# An antibody interface with a STAS domain protein

The target is a STAS domain-containing protein from Rhodanobacteraceae. Its site is mostly helical, mixing hydrophobic side chains with charges of both signs. The binder is an antibody Fv, numbered sequentially along each chain.

Target sequence: MAGKRKTAPDGAHDHAAAAEVDTGRSEDALVVLPADCRMAAQAALKEELLGALKAGAIVLDGARVERTDTAALQMLVVFRRELDKCGGTLSWRGTSDALNEAAGVLGLVQILELPAIEPA

Starting design: VH: QVQLVQSGAEVKKPGSSVKVSCKASGGTSGIYYISWVRQAPGQGLEYLGEVFLTFDIINYNKKFKGRVTITADKSTSTAYMELSSLRSEDTAVYYCARDEISLSGTGTSEYYWGQGTMVTVSS VL: DVVMTQSPLSLPVTLGQPASISCRSSQSLVRRYGNADLNWFQQRPGQSPRRLIYKVSNRASGVPDRFSGSGSGTDFTLKISRVEAEDVGVYYCMQQSRFPYTFGQGTKLEIK

Predicted complex (target, then binder):
Amino acid sequence: MAGKRKTAPDGAHDHAAAAEVDTGRSEDALVVLPADCRMAAQAALKEELLGALKAGAIVLDGARVERTDTAALQMLVVFRRELDKCGGTLSWRGTSDALNEAAGVLGLVQILELPAIEPA
Amino acid sequence: QVQLVQSGAEVKKPGSSVKVSCKASGGTSGIYYISWVRQAPGQGLEYLGEVFLTFDIINYNKKFKGRVTITADKSTSTAYMELSSLRSEDTAVYYCARDEISLSGTGTSEYYWGQGTMVTVSS
Amino acid sequence: DVVMTQSPLSLPVTLGQPASISCRSSQSLVRRYGNADLNWFQQRPGQSPRRLIYKVSNRASGVPDRFSGSGSGTDFTLKISRVEAEDVGVYYCMQQSRFPYTFGQGTKLEIK
């Protein structure tokens, strides 16, 4: 979770540059996806996800999603990869039919680690 | 066809800096990172860091964090890596790479490499 | 950092014969879903690397099916079922599970 920060790899100590996973924290960061999870919501969602990366464990609540697009799903894939880099976890509290259908059409169910889709 | 074209070879003195460019052509609309990797003569590969231009996410290998600066110019599709306080052991070929994340769900993903930029650090 | 250890470091092979390269990680690369983010790259003499295999066993575009990857956890293998002259070069494994991403030391494949 280095973000835009720089740190010195050797010969110098960076006092605050390392990405911080607070080993004293026990709380997951909850990010609730909005009902309209398309491009217009992207900036607010990006900032919320960037803030949540610091926690090292992110719980997504996608149960309210009624509309989404490729850009929103791409953002989630990027943040999934960013969590992997620091050994963080991403999990789902809930999903919606709209979210599951969009991820399925785009082939992103495994990459996003969506919960098993309920048959019919 | 995606191509990554890097700036030319450089000869530098210890203590100075070098800035290597990596220009993408043949543009795609996919999700990708631009990665920086180096290879000292006769040695293996070492990951320096990466940038995701769309969200300005930059990750540095902590070994180089105080000396490596990665930037990008979206308007020219060009990424840059600057290494400061050069030492003789920084002599290497510096590669950029385009690490694509597949959105089709096929499991196919692409990984393109630039031609490399030789940086020689000598007195 | 995750250390990737390759074996052997030098691999002389008779043309047309199989070759096998081992890669071991210092930490488990197990994922909840799917294969580990374990890649294999080939670097022919004087060239940039190219990716052969991603996610343990998926061949990259244009890679012949004589190349295959397998493994899980900490132990991974690249196999070439029938070595051709064009396969000469250095092979690297790379893990993309934990940042910074790390490469093995390389295995130099040569024709006997």

Every structure and binding outcome here is predicted by computation, and none is measured. Each variant is built on and compared with the working design, the best so far.

In the starting model, heavy-chain I31, F52 and F55 gather around target V78. Beside them, heavy-chain D99 forms a salt bridge with target R81, while heavy-chain Y33 and N59 hydrogen-bond to target E82. The light chain's partners include target D84, K85 and E113.

## CDR-H3 and the light-chain loops

The first variant combines heavy-chain S109T with light-chain Y33G and Y101P, and predicted binding is much weaker. Beforehand, light-chain Y33 rests against target E113, and light-chain Y101 hydrogen-bonds to target R81 and touches K85. Heavy-chain S109 has no consistent partner. The variant cannot be placed reliably on the target. Removing two aromatic side chains is a plausible cause, especially as glycine and proline also alter backbone flexibility, but the individual effects are unresolved.

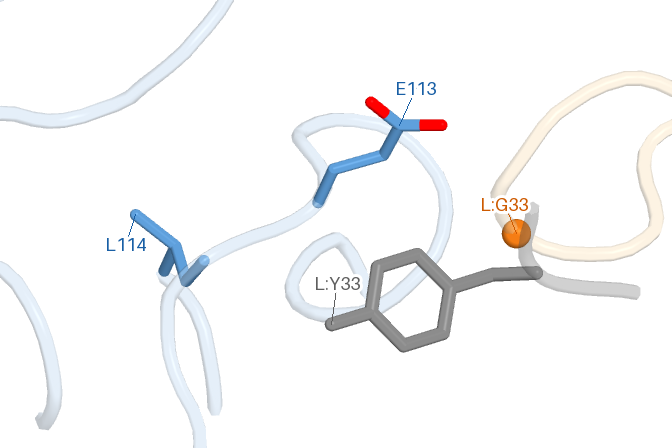
Light-chain Y33G is shown near target E113 and L114, with the old side chain in gray, the new residue in orange and the target's residues in blue. Throughout, dashed lines are the polar contacts of just the one model drawn; only those that persist from model to model count as bonds in the text.

Heavy-chain G30S, I101V and G105P together are predicted to be harmless but bring no clear gain, so the working design stays. The shorter valine only grazes target V77 and R81, where isoleucine lay against R81. Heavy-chain position 105 remains at the fringe of target G107, and position 30 still has no regular contact. The pose shifts and heavy-chain L103 meets target V77, which may offset the lost packing.

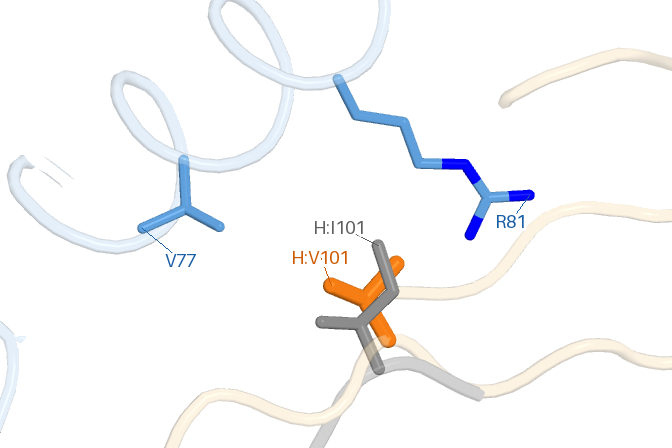
Heavy-chain I101V appears beside target V77 and R81, with the old binder laid onto the new pose.

With heavy-chain S102P and light-chain V30L and S97N, the antibody is predicted to bind much more tightly, and this becomes the working design. The substituted residues themselves touch little. Heavy-chain position 102 trades a faint contact with target I111 for one with Q74, light-chain position 97 still skims target D84 and K85, and light-chain position 30 has no steady partner.

Larger changes occur nearby as the pose shifts. Heavy-chain S104 settles against target L106, and heavy-chain G105 forms a backbone-to-backbone hydrogen bond with that same residue. Light-chain R31 moves away from the like charge of target R80, while heavy-chain L103 leaves target Q74. Proline may hold CDR-H3 in a useful shape, although no single substitution can be credited.

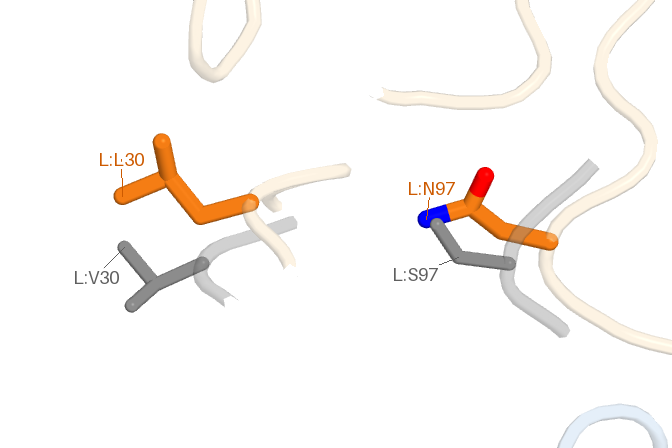
Light-chain S97N and V30L are shown with no target residue close enough to draw.

Heavy-chain G105P, now on its own, scores below the working design. Proline touches target L106, but the backbone hydrogen bond disappears, as does the packing by heavy-chain S104. New contacts from heavy-chain I101 and L103 to target V77 and Q74 apparently do not compensate. Proline has no amide hydrogen and restricts the backbone. It may have been tolerated in the earlier combination because that design had no such bond to lose.

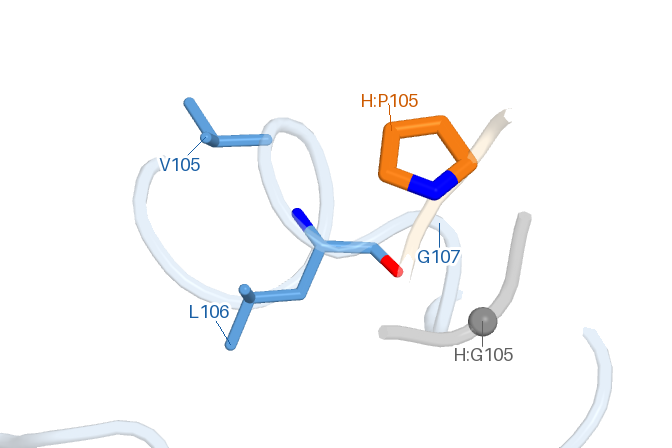
Heavy-chain G105P is drawn with target V105, L106 and G107, the old binder overlaid on the new pose.

When light-chain Y33Q, F99Q and Y101K are introduced together, the modelled interaction gets much weaker. In the working design, light-chain Y33 now lies among target R80, Q110, I111 and E113 and hydrogen-bonds to D84. Light-chain F99 holds target K85 through packing and a backbone hydrogen bond, while light-chain Y101 just brushes it. No dependable pose emerges for the variant. Flexible polar side chains probably replace these broad rings poorly, and the new lysine could repel target K85.

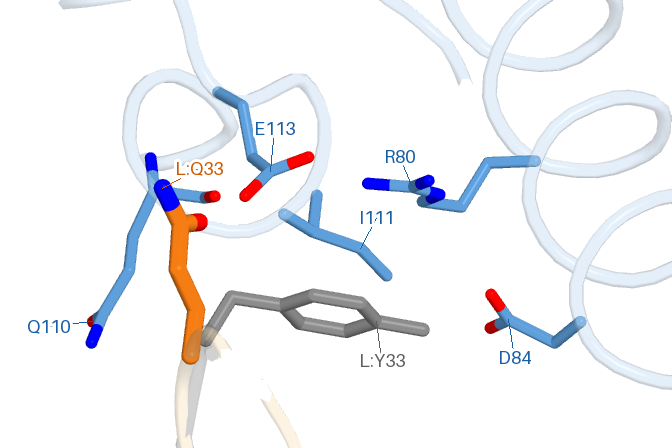
Light-chain Y33Q is shown among target R80, D84, Q110, I111 and E113, with the variant laid onto the earlier design's pose.

## Around target R81 and E82

Heavy-chain Y33F is predicted to be very harmful. Tyrosine lies against target R81 and E82 and hydrogen-bonds to E82, whereas phenylalanine keeps only the R81 contact. The pose moves, and heavy-chain S104 and G105 both lose their hold on target L106. Since only a hydroxyl is removed, its bond to the target seems to help position the wider interface.

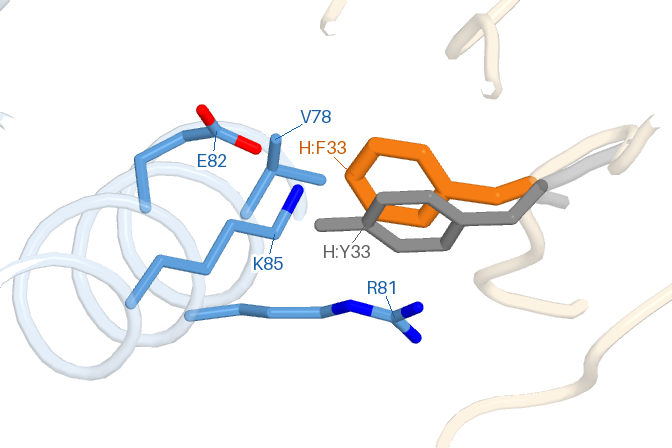
Heavy-chain Y33F appears with target V78, R81, E82 and K85.

A variant carrying heavy-chain E50Y with light-chain R32N and F99L scores far below the working design. Heavy-chain Y50 packs against and hydrogen-bonds to target E82, removing a close pairing of negative charges but giving up the salt bridge to target K85. Light-chain N32 loses arginine's salt bridge to target E113, while light-chain L99 preserves the contacts with target K85.

In the shifted pose, heavy-chain D99 also loses target R81, although new contacts include a bridge from heavy-chain D56 to target K46. The broken charge pairs may outweigh the gains, but the three substitutions cannot be judged separately.

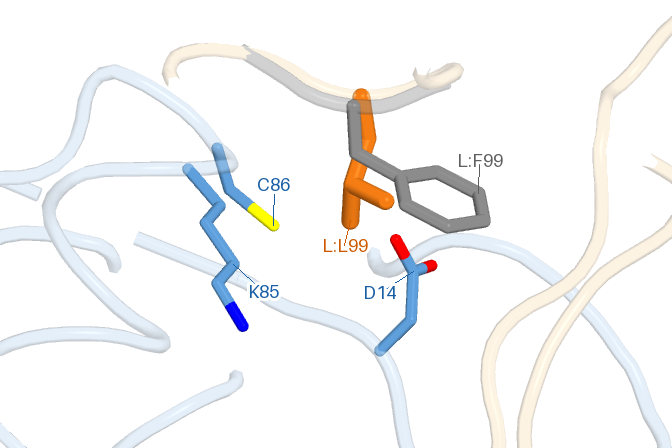
Light-chain F99L is drawn near target D14, K85 and C86, with the old binder superimposed on the new pose.

Predicted binding is also much weaker with heavy-chain Y33V. Valine hardly reaches target R81 and loses both the packing and the hydrogen bond at E82. The pose shifts, bringing heavy-chain I31 against target V78. Taken with the phenylalanine result, this suggests that the position needs a hydroxyl held out at the length of a tyrosine.

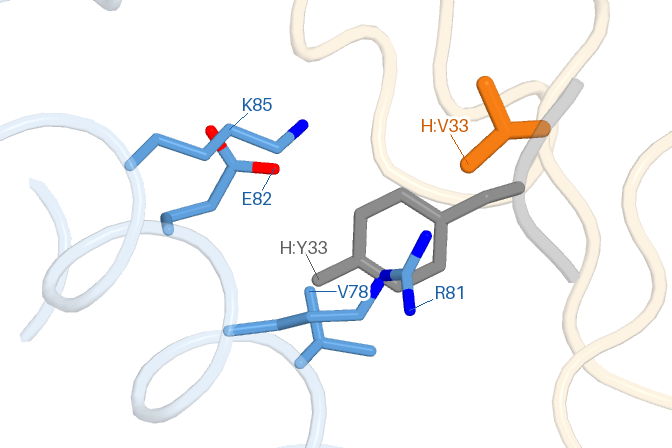
Heavy-chain Y33V is shown alongside target V78, R81, E82 and K85.

## CDR-L1 and CDR-H3

Light-chain N35D is predicted to be helpful and joins the working design. Neither asparagine nor aspartate makes a lasting target contact, so the contacts do not explain the gain. The added negative charge might influence the loop's shape or the local electrostatics, but that is conjecture.

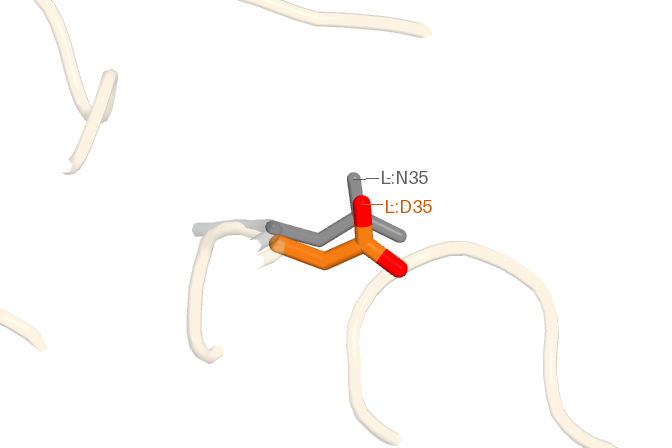
Light-chain N35D appears with no target residue near enough to be drawn.

With light-chain R31H, the modelled interaction gets weaker. Arginine forms a salt bridge with target D84, whereas histidine, shorter and usually neutral, only skims R80 and D84. Its neighbours change partners: light-chain R32 picks up target D84, and light-chain Y33 moves its hydrogen bond from target D84 to E113. This rearrangement appears to be an incomplete replacement for the original network.

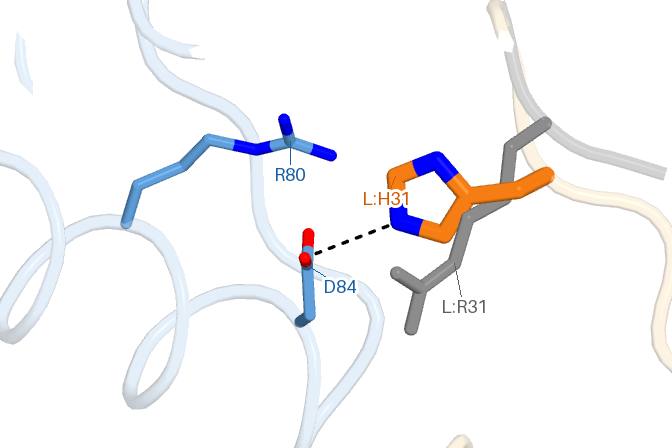
Light-chain R31H is drawn beside target R80 and D84.

The heavy-chain D99N variant is predicted to bind far more weakly. Asparagine is almost the same size as aspartate but uncharged, and the salt bridge to target R81 gives way to no stable contact at all. As the pose shifts, heavy-chain Y33 comes off target R81, heavy-chain S104 leaves target L106, and light-chain Y33 loses its hydrogen bond to target D84. The charge pair therefore seems to anchor contacts on both chains.

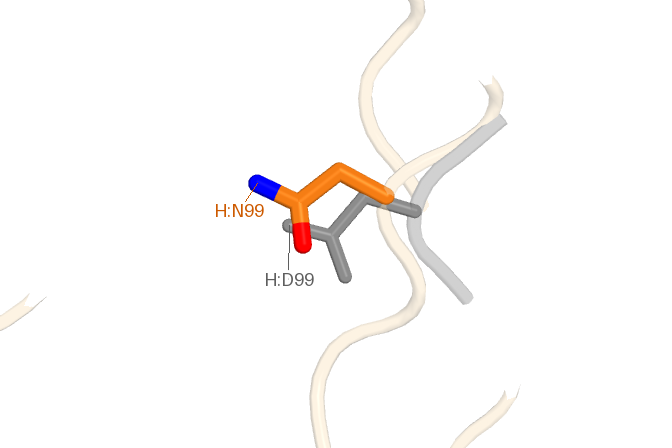
Heavy-chain D99N is shown with the old binder laid onto the new pose and no target residue close enough to draw.

Heavy-chain G105N makes predicted binding weaker. Asparagine rests on target G107, but the backbone bond to L106 is gone. As with G105P alone, heavy-chain S104 loses target L106 while heavy-chain L103 gains target Q74. Asparagine retains an amide hydrogen, so the shared problem may be that this loop arrangement needs glycine's small size or backbone freedom.

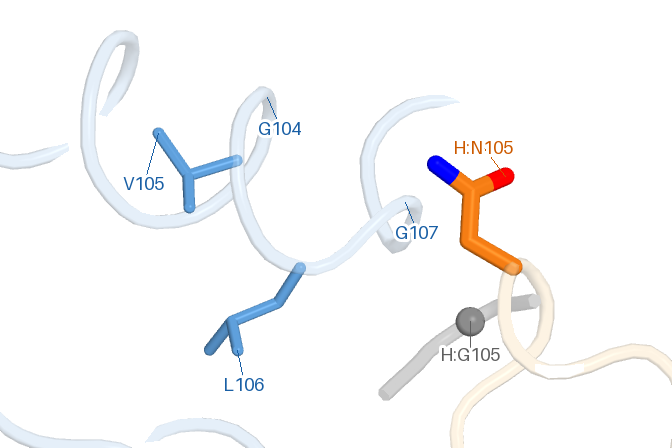
Heavy-chain G105N appears near target G104, V105, L106 and G107, the old binder overlaid on the new pose.

## CDR-H2 and the hydrophobic patch

Heavy-chain I57V scores far below the working design. Isoleucine spans target L50 and E82, while valine, one carbon smaller, reaches only E82. Heavy-chain F55 also loses target F79, and heavy-chain S104 loses target L106. That small piece of nonpolar surface may support packing well beyond its own position.

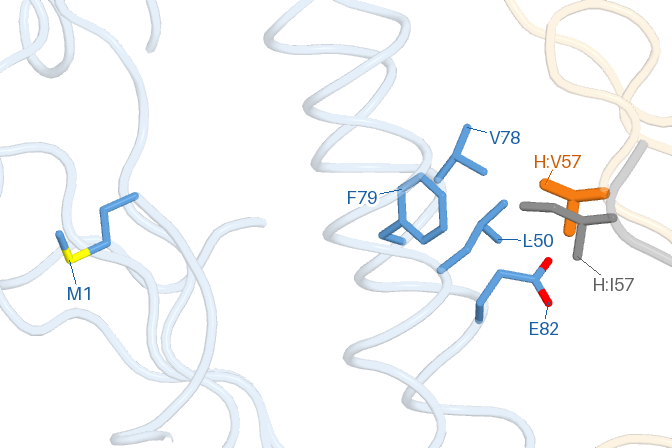
Heavy-chain I57V is shown with target L50, V78, F79 and E82.

For heavy-chain I57M, predicted binding is weaker. Methionine keeps contact with both target L50 and E82, which may be why it costs less than valine. The contacts leave the remaining loss unexplained, though branched isoleucine may fit better than a more flexible side chain.

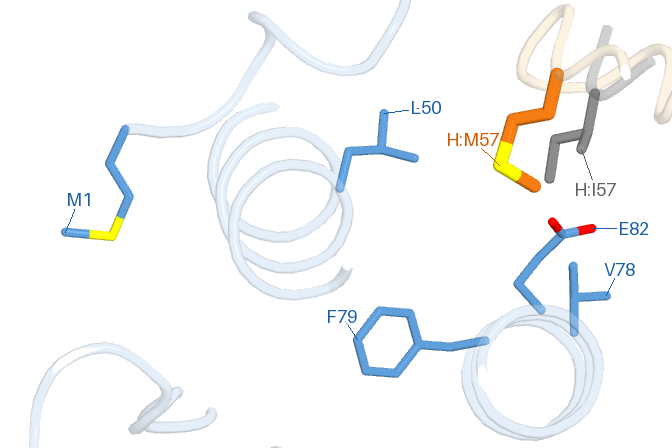
Heavy-chain I57M is drawn among target L50, V78, F79 and E82.

With heavy-chain F52M, the modelled interaction gets stronger, and the substitution is kept. Methionine sits against target V78 just as phenylalanine did. In addition, heavy-chain F55 now meets target V78 and heavy-chain L103 reaches target T70. Here a flexible hydrophobic side chain may let the surrounding loops settle more closely than a rigid ring allows.

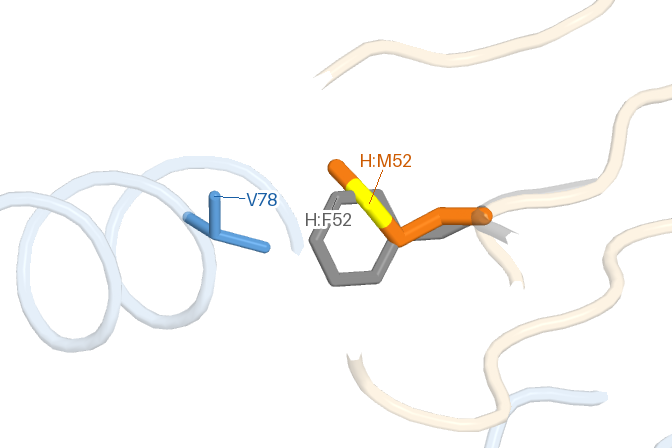
Heavy-chain F52M appears beside target V78, with the old binder superimposed on the new pose.

## The whole interface

The best design overall carries heavy-chain F52M and S102P with light-chain V30L, N35D and S97N. It is predicted to bind much more tightly than the starting design, with a confidently modelled interface.

Final design: VH: QVQLVQSGAEVKKPGSSVKVSCKASGGTSGIYYISWVRQAPGQGLEYLGEVMLTFDIINYNKKFKGRVTITADKSTSTAYMELSSLRSEDTAVYYCARDEIPLSGTGTSEYYWGQGTMVTVSS VL: DVVMTQSPLSLPVTLGQPASISCRSSQSLLRRYGDADLNWFQQRPGQSPRRLIYKVSNRASGVPDRFSGSGSGTDFTLKISRVEAEDVGVYYCMQQNRFPYTFGQGTKLEIK

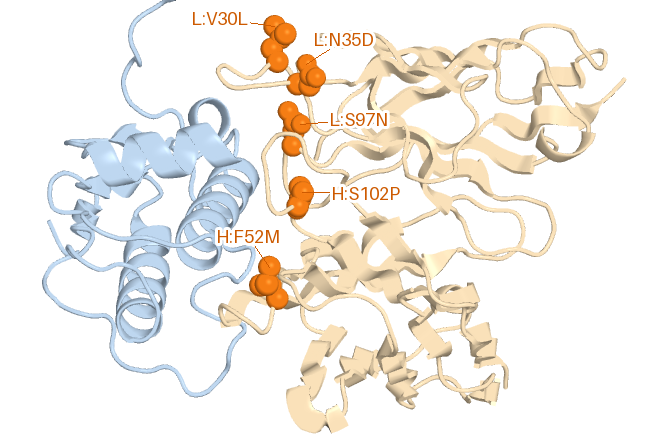
The whole final complex shows the target in pale blue and the binder in pale orange, with side chains that differ from the start as orange spheres.

The predictions favor precise polar partners for the target's charged helix: a negative charge at heavy-chain 99 for target R81, tyrosine at heavy-chain 33 for target E82, and arginine at light-chain 31 for target D84. Evidence from combined substitutions, which is less direct, supports keeping heavy-chain E50 and light-chain R32, Y33 and Y101.

At the hydrophobic patch, they favor flexible methionine at heavy-chain 52 and branched isoleucine at 57, flanking F55. Opposite target L106, they prefer glycine at heavy-chain 105, whose backbone bond appears when heavy-chain P102 and light-chain L30 and N97 arrive together. Light-chain D35 is also favored, despite lacking a steady contact.

In these models, the changes to avoid are stripping several aromatic rings from the light chain, enlarging that glycine once its bond has formed, and seemingly conservative substitutions that remove a hydroxyl, a charge or a single carbon from the main anchors.